Engineer: The target is an RNA-directed DNA polymerase (reverse transcriptase) from an unclassified Desulfotomaculum, possibly just one domain: MEVVSDLLSRMKLRLSLEKTIISSFQEGFNFLGFHFGKRHVGVGKKSLKSVYAKVRQLTQRNQGNIPIERVIAELNPKIEGWANYHRYVNNISLFRSLDRWVRNRVRAYIRRQWRDRGRWKIYSSEELDRMGLARMEWKIPS

The starting minibinder is: MDKEKKKALAEEYDKVIRLSGFLSRKYIELVSDDDSSDSPELKAIKALLSIVDRYAREIEKEFEKLD

Predicted starting complex, target first:
């Protein structure tokens, strides 16, 4: 716990700095001769926006009475299909970030359904795997 | 006593997961508007995500010891 507490404190400090860093990036951050805002990805921007919007739609807080199992069943075809379509791009970092974001949306959805007073549960990525949630990164060729 | 530790770990996990989600969204936005995985901004966000993932994993391990 000591190491965890110390790391968390450093992360909270980095979160404050992150807001400053993000502002710099978005103000046309010219760092070491690079410009941000130029598009260059094997995955098209519209396709990325589409899968992003679909995941947001399926994990909206207003769907709180839909069981998580059904949400996962609806998510999987969309994220698996998207990942299969773009797997040849071979951008593991993007796919991992998408998986991370999707899993965090699912975690938030489960928490919003939670009315358990006194209940404390963590949904690790492995637990979400056991619940059947797909990972887009698994479509990337080894 | 284990109940209080579980609560503290779960609350910290929620904060870490929210940060991870925010950073992941920023990464996705930058990749869709940017040219290469070698950009300094993308490298910085990947490094932050690595730190956050490691911390989340440590919380999971501590929580499992109580479970």
């Amino acid at each position: 716990m000591e190491v965890v507490s110390d790391l968390l404190s450093r992360m909270k400090l980095r979160l404050s700095l992150e807001k400053t860093i993000i502002s710099s990036f978005q103000e046309g951050f010219n760092f070491l001769g690079f410009h941000f805002g130029k598009r260059h990805v094997g995955v098209g921007k519209k396709s990325l926006k589409s899968v992003y919007a679909k995941v947001r739609q399926l994990t909206q807080r207003n769907q709180g009475n839909i069981p998580i199992e059904r949400v996962i069943a609806e998510l999987n075809p969309k994220i698996e299909g998207w990942a299969n379509y773009h797997r040849y791009v071979n951008n593991i970092s993007l796919f991992r970030s998408l998986d991370r974001w999707v899993r965090n949306r699912v975690r938030a959805y489960i928490r919003r359904q939670w009315r358990d007073r006194g209940r404390w549960k963590i949904y690790s990525s492995e637990e979400l795997d056991r619940m059947g949630l797909a990972r887009m990164e698994w479509k990337i060729p080894s | 006593m284990d109940k209080e530790k579980k609560k503290a770990l779960a609350e910290e996990y929620d904060k870490v997961i929210r940060l991870s989600g925010f950073l992941s969204r920023k990464y996705i936005e930058l990749v869709s508007d940017d040219d290469s995985s070698d950009s300094p901004e993308l490298k910085a966000i990947k490094a932050l995500l690595s730190i956050v993932d490691r911390y989340a994993r440590e919380i999971e391990k501590e929580f499992e010891k109580l479970d």

Analyst: Every structure and outcome here is computed, not measured.

Engineer: Binder Glu12 touches target Leu8, and Asp33 forms a salt bridge with target Lys45. Is predicted binding preserved, improved or reduced following E12D/D33N?

Analyst: Reduced. Asp12 loses contact, Asn33 only grazes Lys45, and the binder shifts, pulling its Tyr55 from target Leu7 and Met11. Either mutation could be responsible.

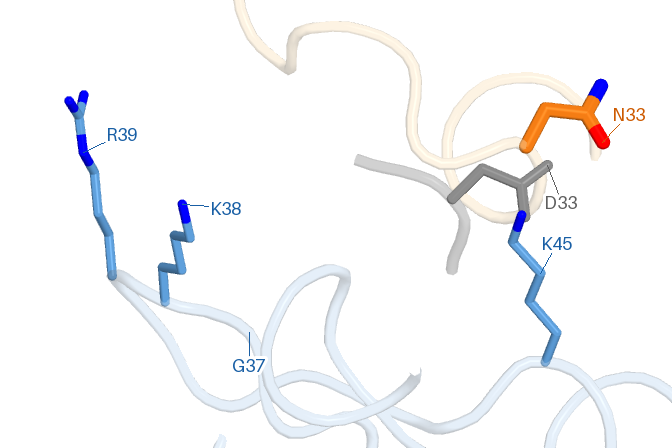
D33N near target Lys45, with the old side chain gray, the new one orange and target residues blue. These views use one predicted model apiece and draw its polar contacts as dashes; the text counts only contacts that most of the models share.

Engineer: Binder Ala10 rests against target Trp120, and Val31 against target Leu94. Which way does predicted affinity move with A10R/V31P?

Analyst: Downward, with no reliable placement. Proline may distort the first helix, or arginine may be repelled by nearby target Arg111.

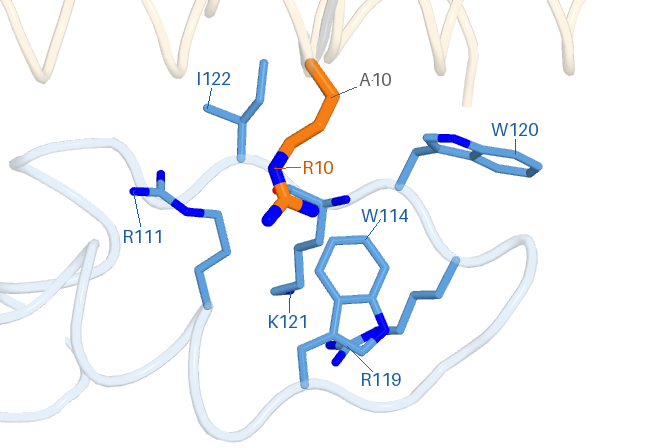
A10R overlaid on the parent pose, near target Arg111 and Trp120.

Engineer: A10N/L23V changes that alanine again, plus Leu23, which has no steady target contact. Is this a weaker binder?

Analyst: Yes, predicted to be far weaker, with its position uncertain. Both replacements suit helices less well, which may contribute.

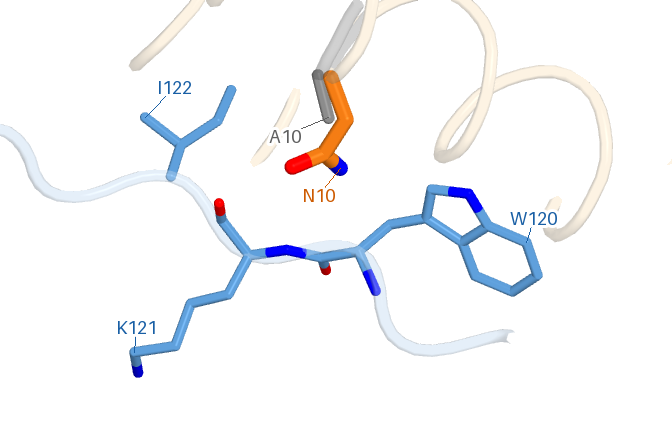
A10N overlaid on the parent pose, near target Trp120, Lys121 and Ile122.

Engineer: Binder Lys26 meets target Ile22, and Pro40 meets target Phe34. Is K26V/P40M a stronger binder?

Analyst: No, it is predicted to bind about as well. Both contacts vanish, so they seem dispensable, although binder Tyr13 now also leans on target Arg107.

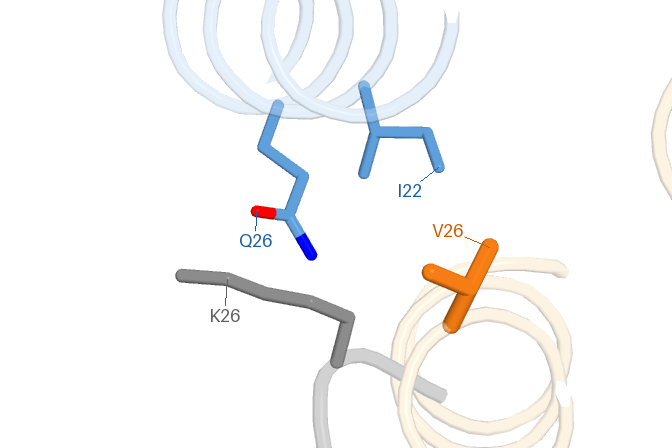
K26V beside target Ile22 and Gln26.

Engineer: D33Y/P40G replaces the partners of target Lys45 and Phe34. Does it leave predicted affinity intact?

Analyst: Yes, roughly. The binder shifts: Tyr33 lies against Lys45, Gly40 has no steady contact, and Val31 leaves target Leu94. The salt bridge appears optional.

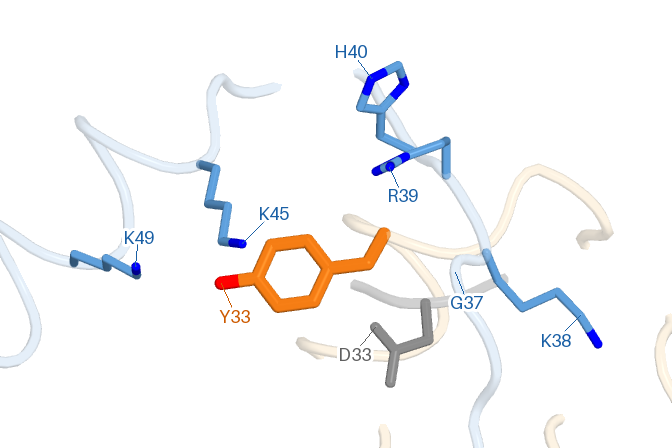
D33Y near target His40 and Lys45.

Engineer: E12I/I45L alters binder Glu12, against target Leu8, and Ile45, against target Phe25. Is binding preserved, improved or reduced?

Analyst: Reduced, in the prediction. Neither replacement keeps contact, and binder Tyr55 again slips from target Leu7 and Met11. Both variants that replace Glu12 decline, though neither isolates it.

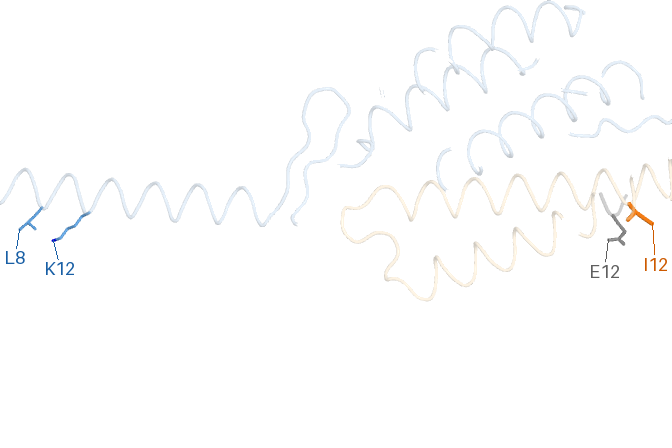
E12I beside target Leu8 and Lys12.

Engineer: Binder Glu41 touches target Phe25 and Phe36. Tyr55 hydrogen-bonds to target Val4's backbone and touches Val4, Leu7, Leu8 and Met11. Where does affinity move with E41W/Y55W?

Analyst: Its predicted level stays about the same. The binder shifts, neither tryptophan holds a contact, and the bridge to target Lys45 breaks. Losing Tyr55's contacts is therefore a doubtful explanation for the earlier declines.

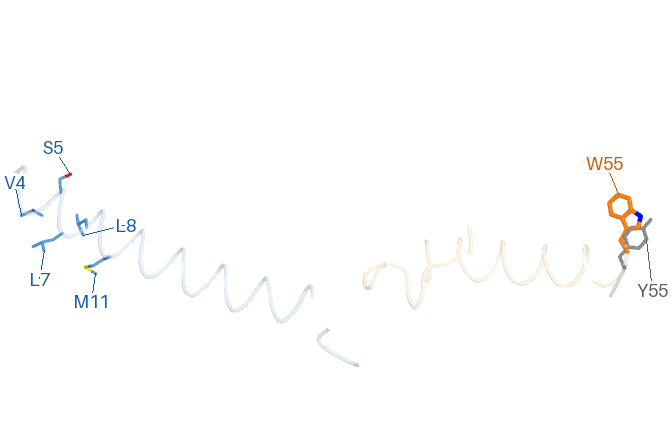
Y55W near target Val4, Leu7, Leu8 and Met11.

Engineer: Binder Leu23 and Ala44 lack steady contacts, while Asp35 brushes target Lys38, Arg39 and His40. Does L23K/D35Y/A44Y weaken binding?

Analyst: Yes, predicted binding weakens, and no dependable arrangement emerges. The mutations might disturb the binder's fold or remove helpful negative charge, but contacts cannot settle that.

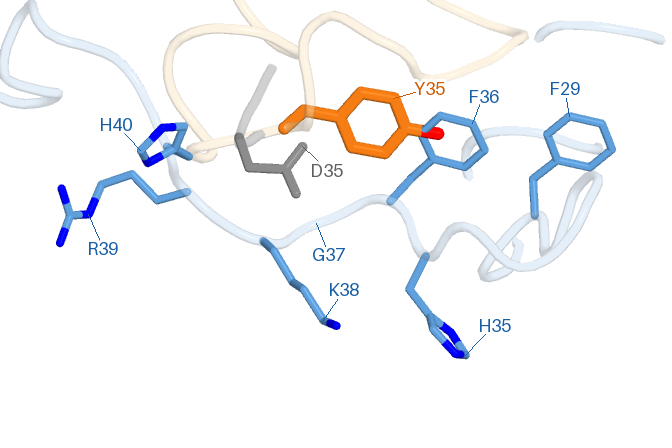
D35Y overlaid on the parent pose, near target Lys38, Arg39 and His40.

Engineer: Binder Ile17 touches target Asn104 and Arg107, with a backbone hydrogen bond to Asn104. Gly21 skims target Trp101 and Asn104, and Ile28 sits against target Leu48, Ser97 and Leu98. Is I17D/G21S/I28Q stronger?

Analyst: Yes, it is predicted to be stronger and becomes the parent sequence. In a shifted pose, Asp17 forms salt bridges with target Arg107 and Arg111, and both Asp17 and Ser21 hydrogen-bond to Asn104. Gln28 hydrogen-bonds to Ser97 while touching target Leu94 and Leu98. Polar groups probably suit this basic, partly polar face, though no single mutation can take credit.

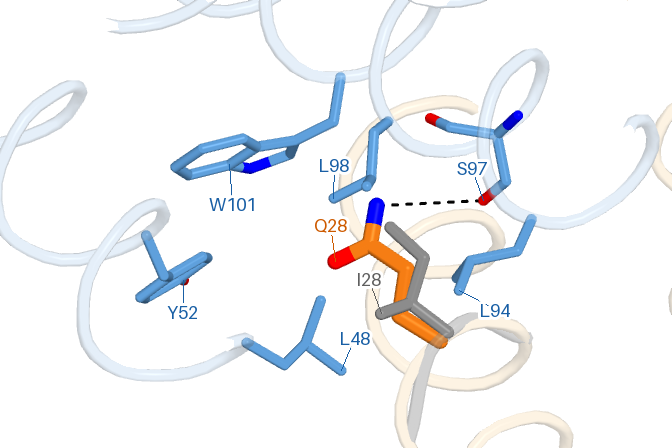
I28Q near target Leu94, Ser97 and Leu98, with the old binder overlaid on the new pose.

Engineer: Binder Asp14 pairs with target Arg111 and Arg115, while Ser32 hardly reaches target Val43, Lys45 and Leu48. Does D14A/S32A leave affinity intact?

Analyst: No, predicted affinity actually increases, making this the parent sequence. Ala14 still touches Arg111. Ala32 rests against Lys45 and makes a backbone-to-backbone hydrogen bond with target Gly44. Binder Gln28 gains contact with target Tyr52, and binder Arg18 is no longer close to the like-charged Arg111. Closer seating and alanine's preference for helices may outweigh the lost salt bridges.

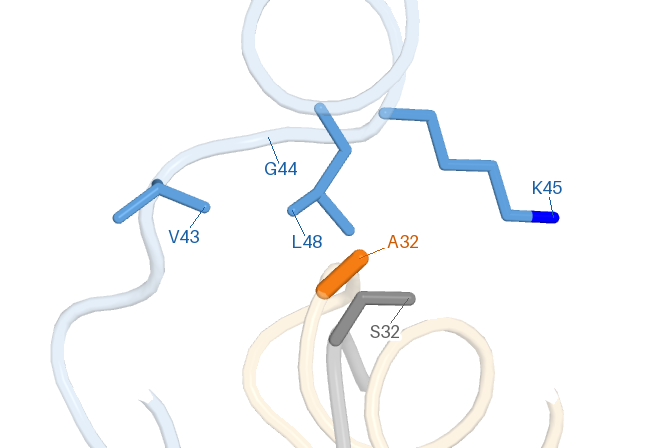
S32A beside target Val43, Gly44, Lys45 and Leu48.

Engineer: Binder Ser24 hydrogen-bonds to target Ser97 and Arg100, Ala32 adjoins target Gly44 and Lys45, and Phe63 covers target Trp120, Lys121 and Ile122. Is binding preserved, improved or reduced following S24T/A32T/F63I?

Analyst: Greatly reduced in the prediction, with no trustworthy pose. All three replacements branch close to the backbone, which could strain helices or crowd tight sites. An aromatic ring also disappears.

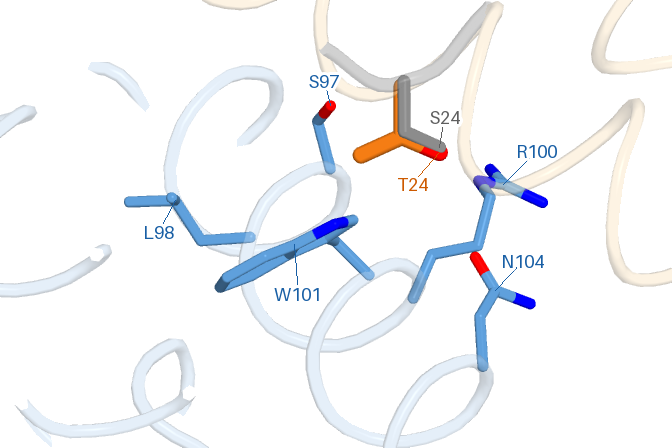
S24T overlaid on the parent pose, near target Ser97, Arg100 and Trp101.

Engineer: Binder Lys7 touches target Trp120, and Asp34 touches target His40. Gln28 hydrogen-bonds to target Tyr52 and Ser97 beside Leu94 and Leu98. Which way does K7R/Q28D/D34G move affinity?

Analyst: Sharply downward, as predicted, leaving the placement unclear. Aspartate is shorter than glutamine and would put a charge beside leucines, so I suspect Q28D, though it isn't isolated.

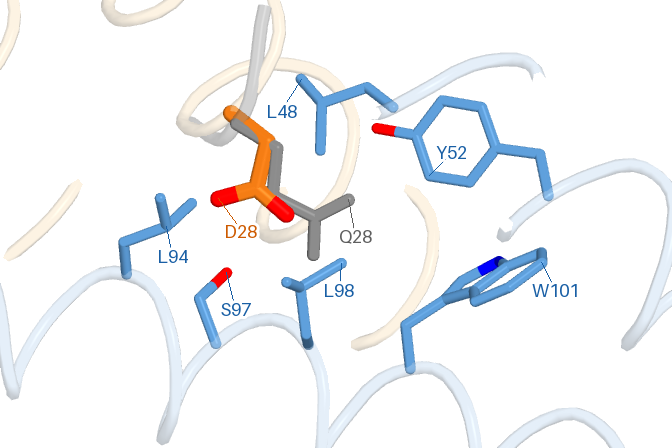
Q28D overlaid on the parent pose, near target Tyr52, Leu94, Ser97 and Leu98.

Engineer: Binder Ser21 hydrogen-bonds to target Trp101 and Asn104, and Tyr27 lies over target Ser93 and Ser97. Does S21Q/Y27S make a weaker binder?

Analyst: Yes, predicted to be much weaker, without a credible docking position. Glutamine may be too large for its site, while serine gives up the ring's broad surface.

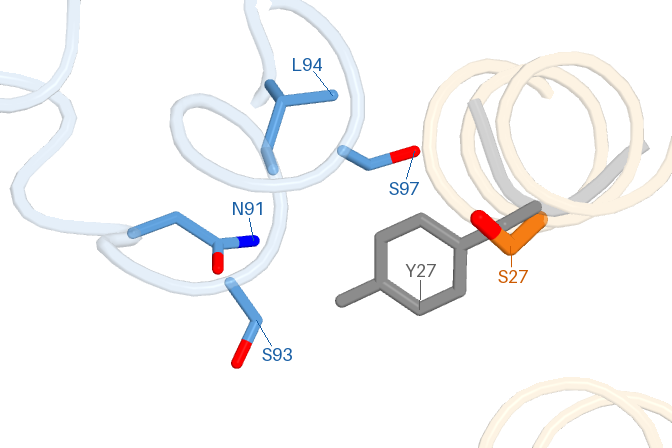
Y27S overlaid on the parent pose, near target Ser93, Leu94 and Ser97.

Engineer: Binder Lys7 and Ala10 both contact target Trp120. Is K7R/A10V stronger?

Analyst: No, predicted binding is similar. Both replacements keep that contact and Val10 adds target Lys121, while binder Glu11 leaves Trp120. Modest nonpolar bulk seems tolerable at position 10, and K7R looks less suspect in the earlier decline.

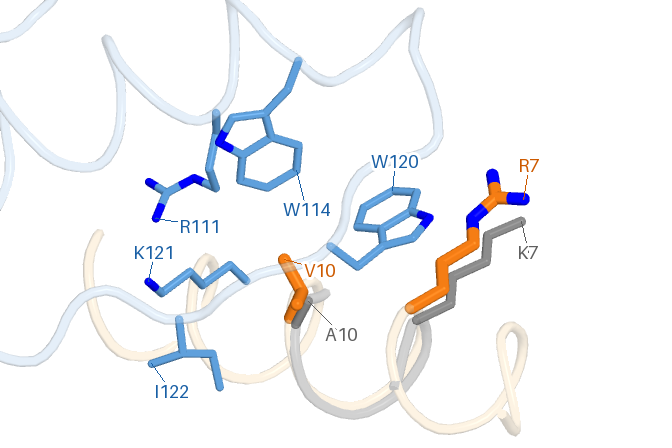
K7R/A10V near target Trp120, Lys121 and Ile122.

Engineer: A10V/Y13H changes that alanine by Trp120 along with binder Tyr13, which hydrogen-bonds to target Arg107 and touches it and Ile122. Does affinity stay intact?

Analyst: No, predicted affinity drops. His13 keeps both neighbors but loses the hydrogen bond. Val10 now also meets target Arg111, Lys121 and Ile122, the binder shifts, and its bonds to target Asn104 rearrange. These mutations, one helical turn apart, may fit poorly together.

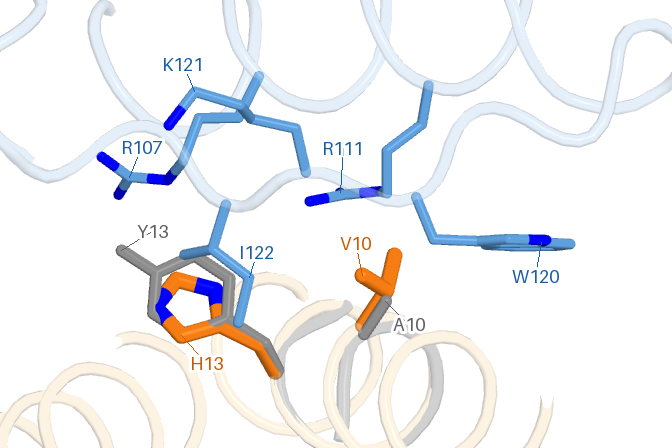
A10V/Y13H near target Arg107, Trp120 and Ile122, with the old binder overlaid on the new pose.

Engineer: S24V/Y27M replaces the serine bonded to target Ser97 and Arg100 and the tyrosine over target Ser93 and Ser97. Is binding preserved, improved or reduced?

Analyst: Predicted binding is greatly reduced. Both replacements keep those neighbors, but Val24 makes neither hydrogen bond, and the bonds to target Asn104 rearrange. As with threonine, branching at 24 may fit badly. Losing the ring at 27 could also matter.

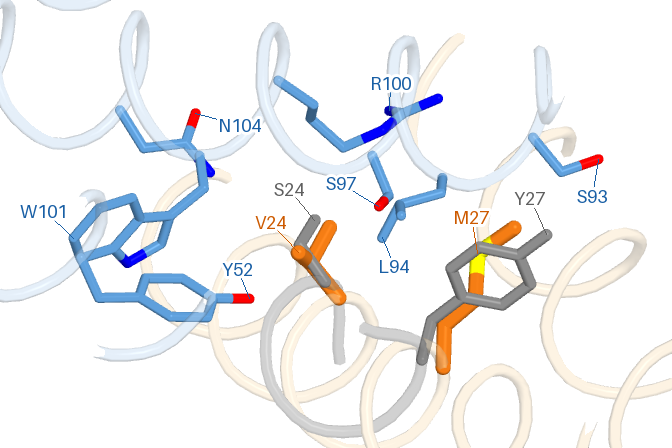
S24V/Y27M near target Ser93, Ser97 and Arg100.

Engineer: Y13H/Y27F changes the tyrosine against target Arg107 and Ile122 and the one against target Ser93 and Ser97. Which direction does predicted affinity take?

Analyst: Upward, so this becomes the parent sequence. Both rings keep their neighbors, although His13 lacks the hydrogen bond, and Phe27 shows the hydroxyl is dispensable. Binder Asp17's backbone, Ser20 and Ser21 bond to target Asn104, but they also do so in the previous two variants, so the contacts don't explain the gain. Y13H evidently fares differently depending on its accompanying mutation.

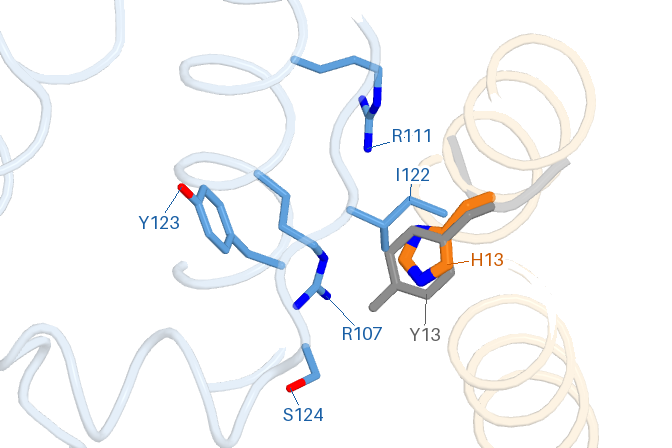
Y13H near target Arg107, Arg111 and Ile122.

Engineer: Which design is best overall?

Analyst: That one, carrying Y13H/D14A/I17D/G21S/Y27F/I28Q/S32A. It has a confidently modelled interface and far better predicted binding than the start: MDKEKKKALAEEHAKVDRLSSFLSRKFQELVADDDSSDSPELKAIKALLSIVDRYAREIEKEFEKLD

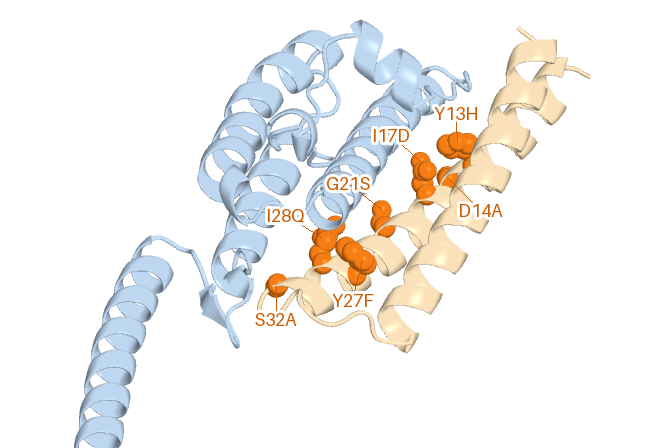
The final complex, with the target pale blue, the binder pale orange and changed side chains as orange spheres.

Engineer: What does this target want from a binder?

Analyst: The predictions favor an interface carried mainly by the first helix. They favor aspartate at binder position 17 facing target Arg107 and Arg111, serines at 20 and 21 for target Asn104, and serine at 24 for target Ser97. An aromatic ring at 27 covers target Ser93 and Ser97, while glutamine at 28 reaches target Tyr52 and Ser97 without burying a charge. Alanines at 10, 14 and 32 appear to allow close approach. On the second helix, binder Asp53 pairs with target Arg100, and Phe63 lies against target Trp120 and Ile122.

The predictions disfavor variants with arginine or asparagine at 10, glutamine at 21, branching at 24 or 32, no ring at 27 or 63, aspartate at 28, or proline at 31. Since every variant combines mutations, each of these preferences remains an inference.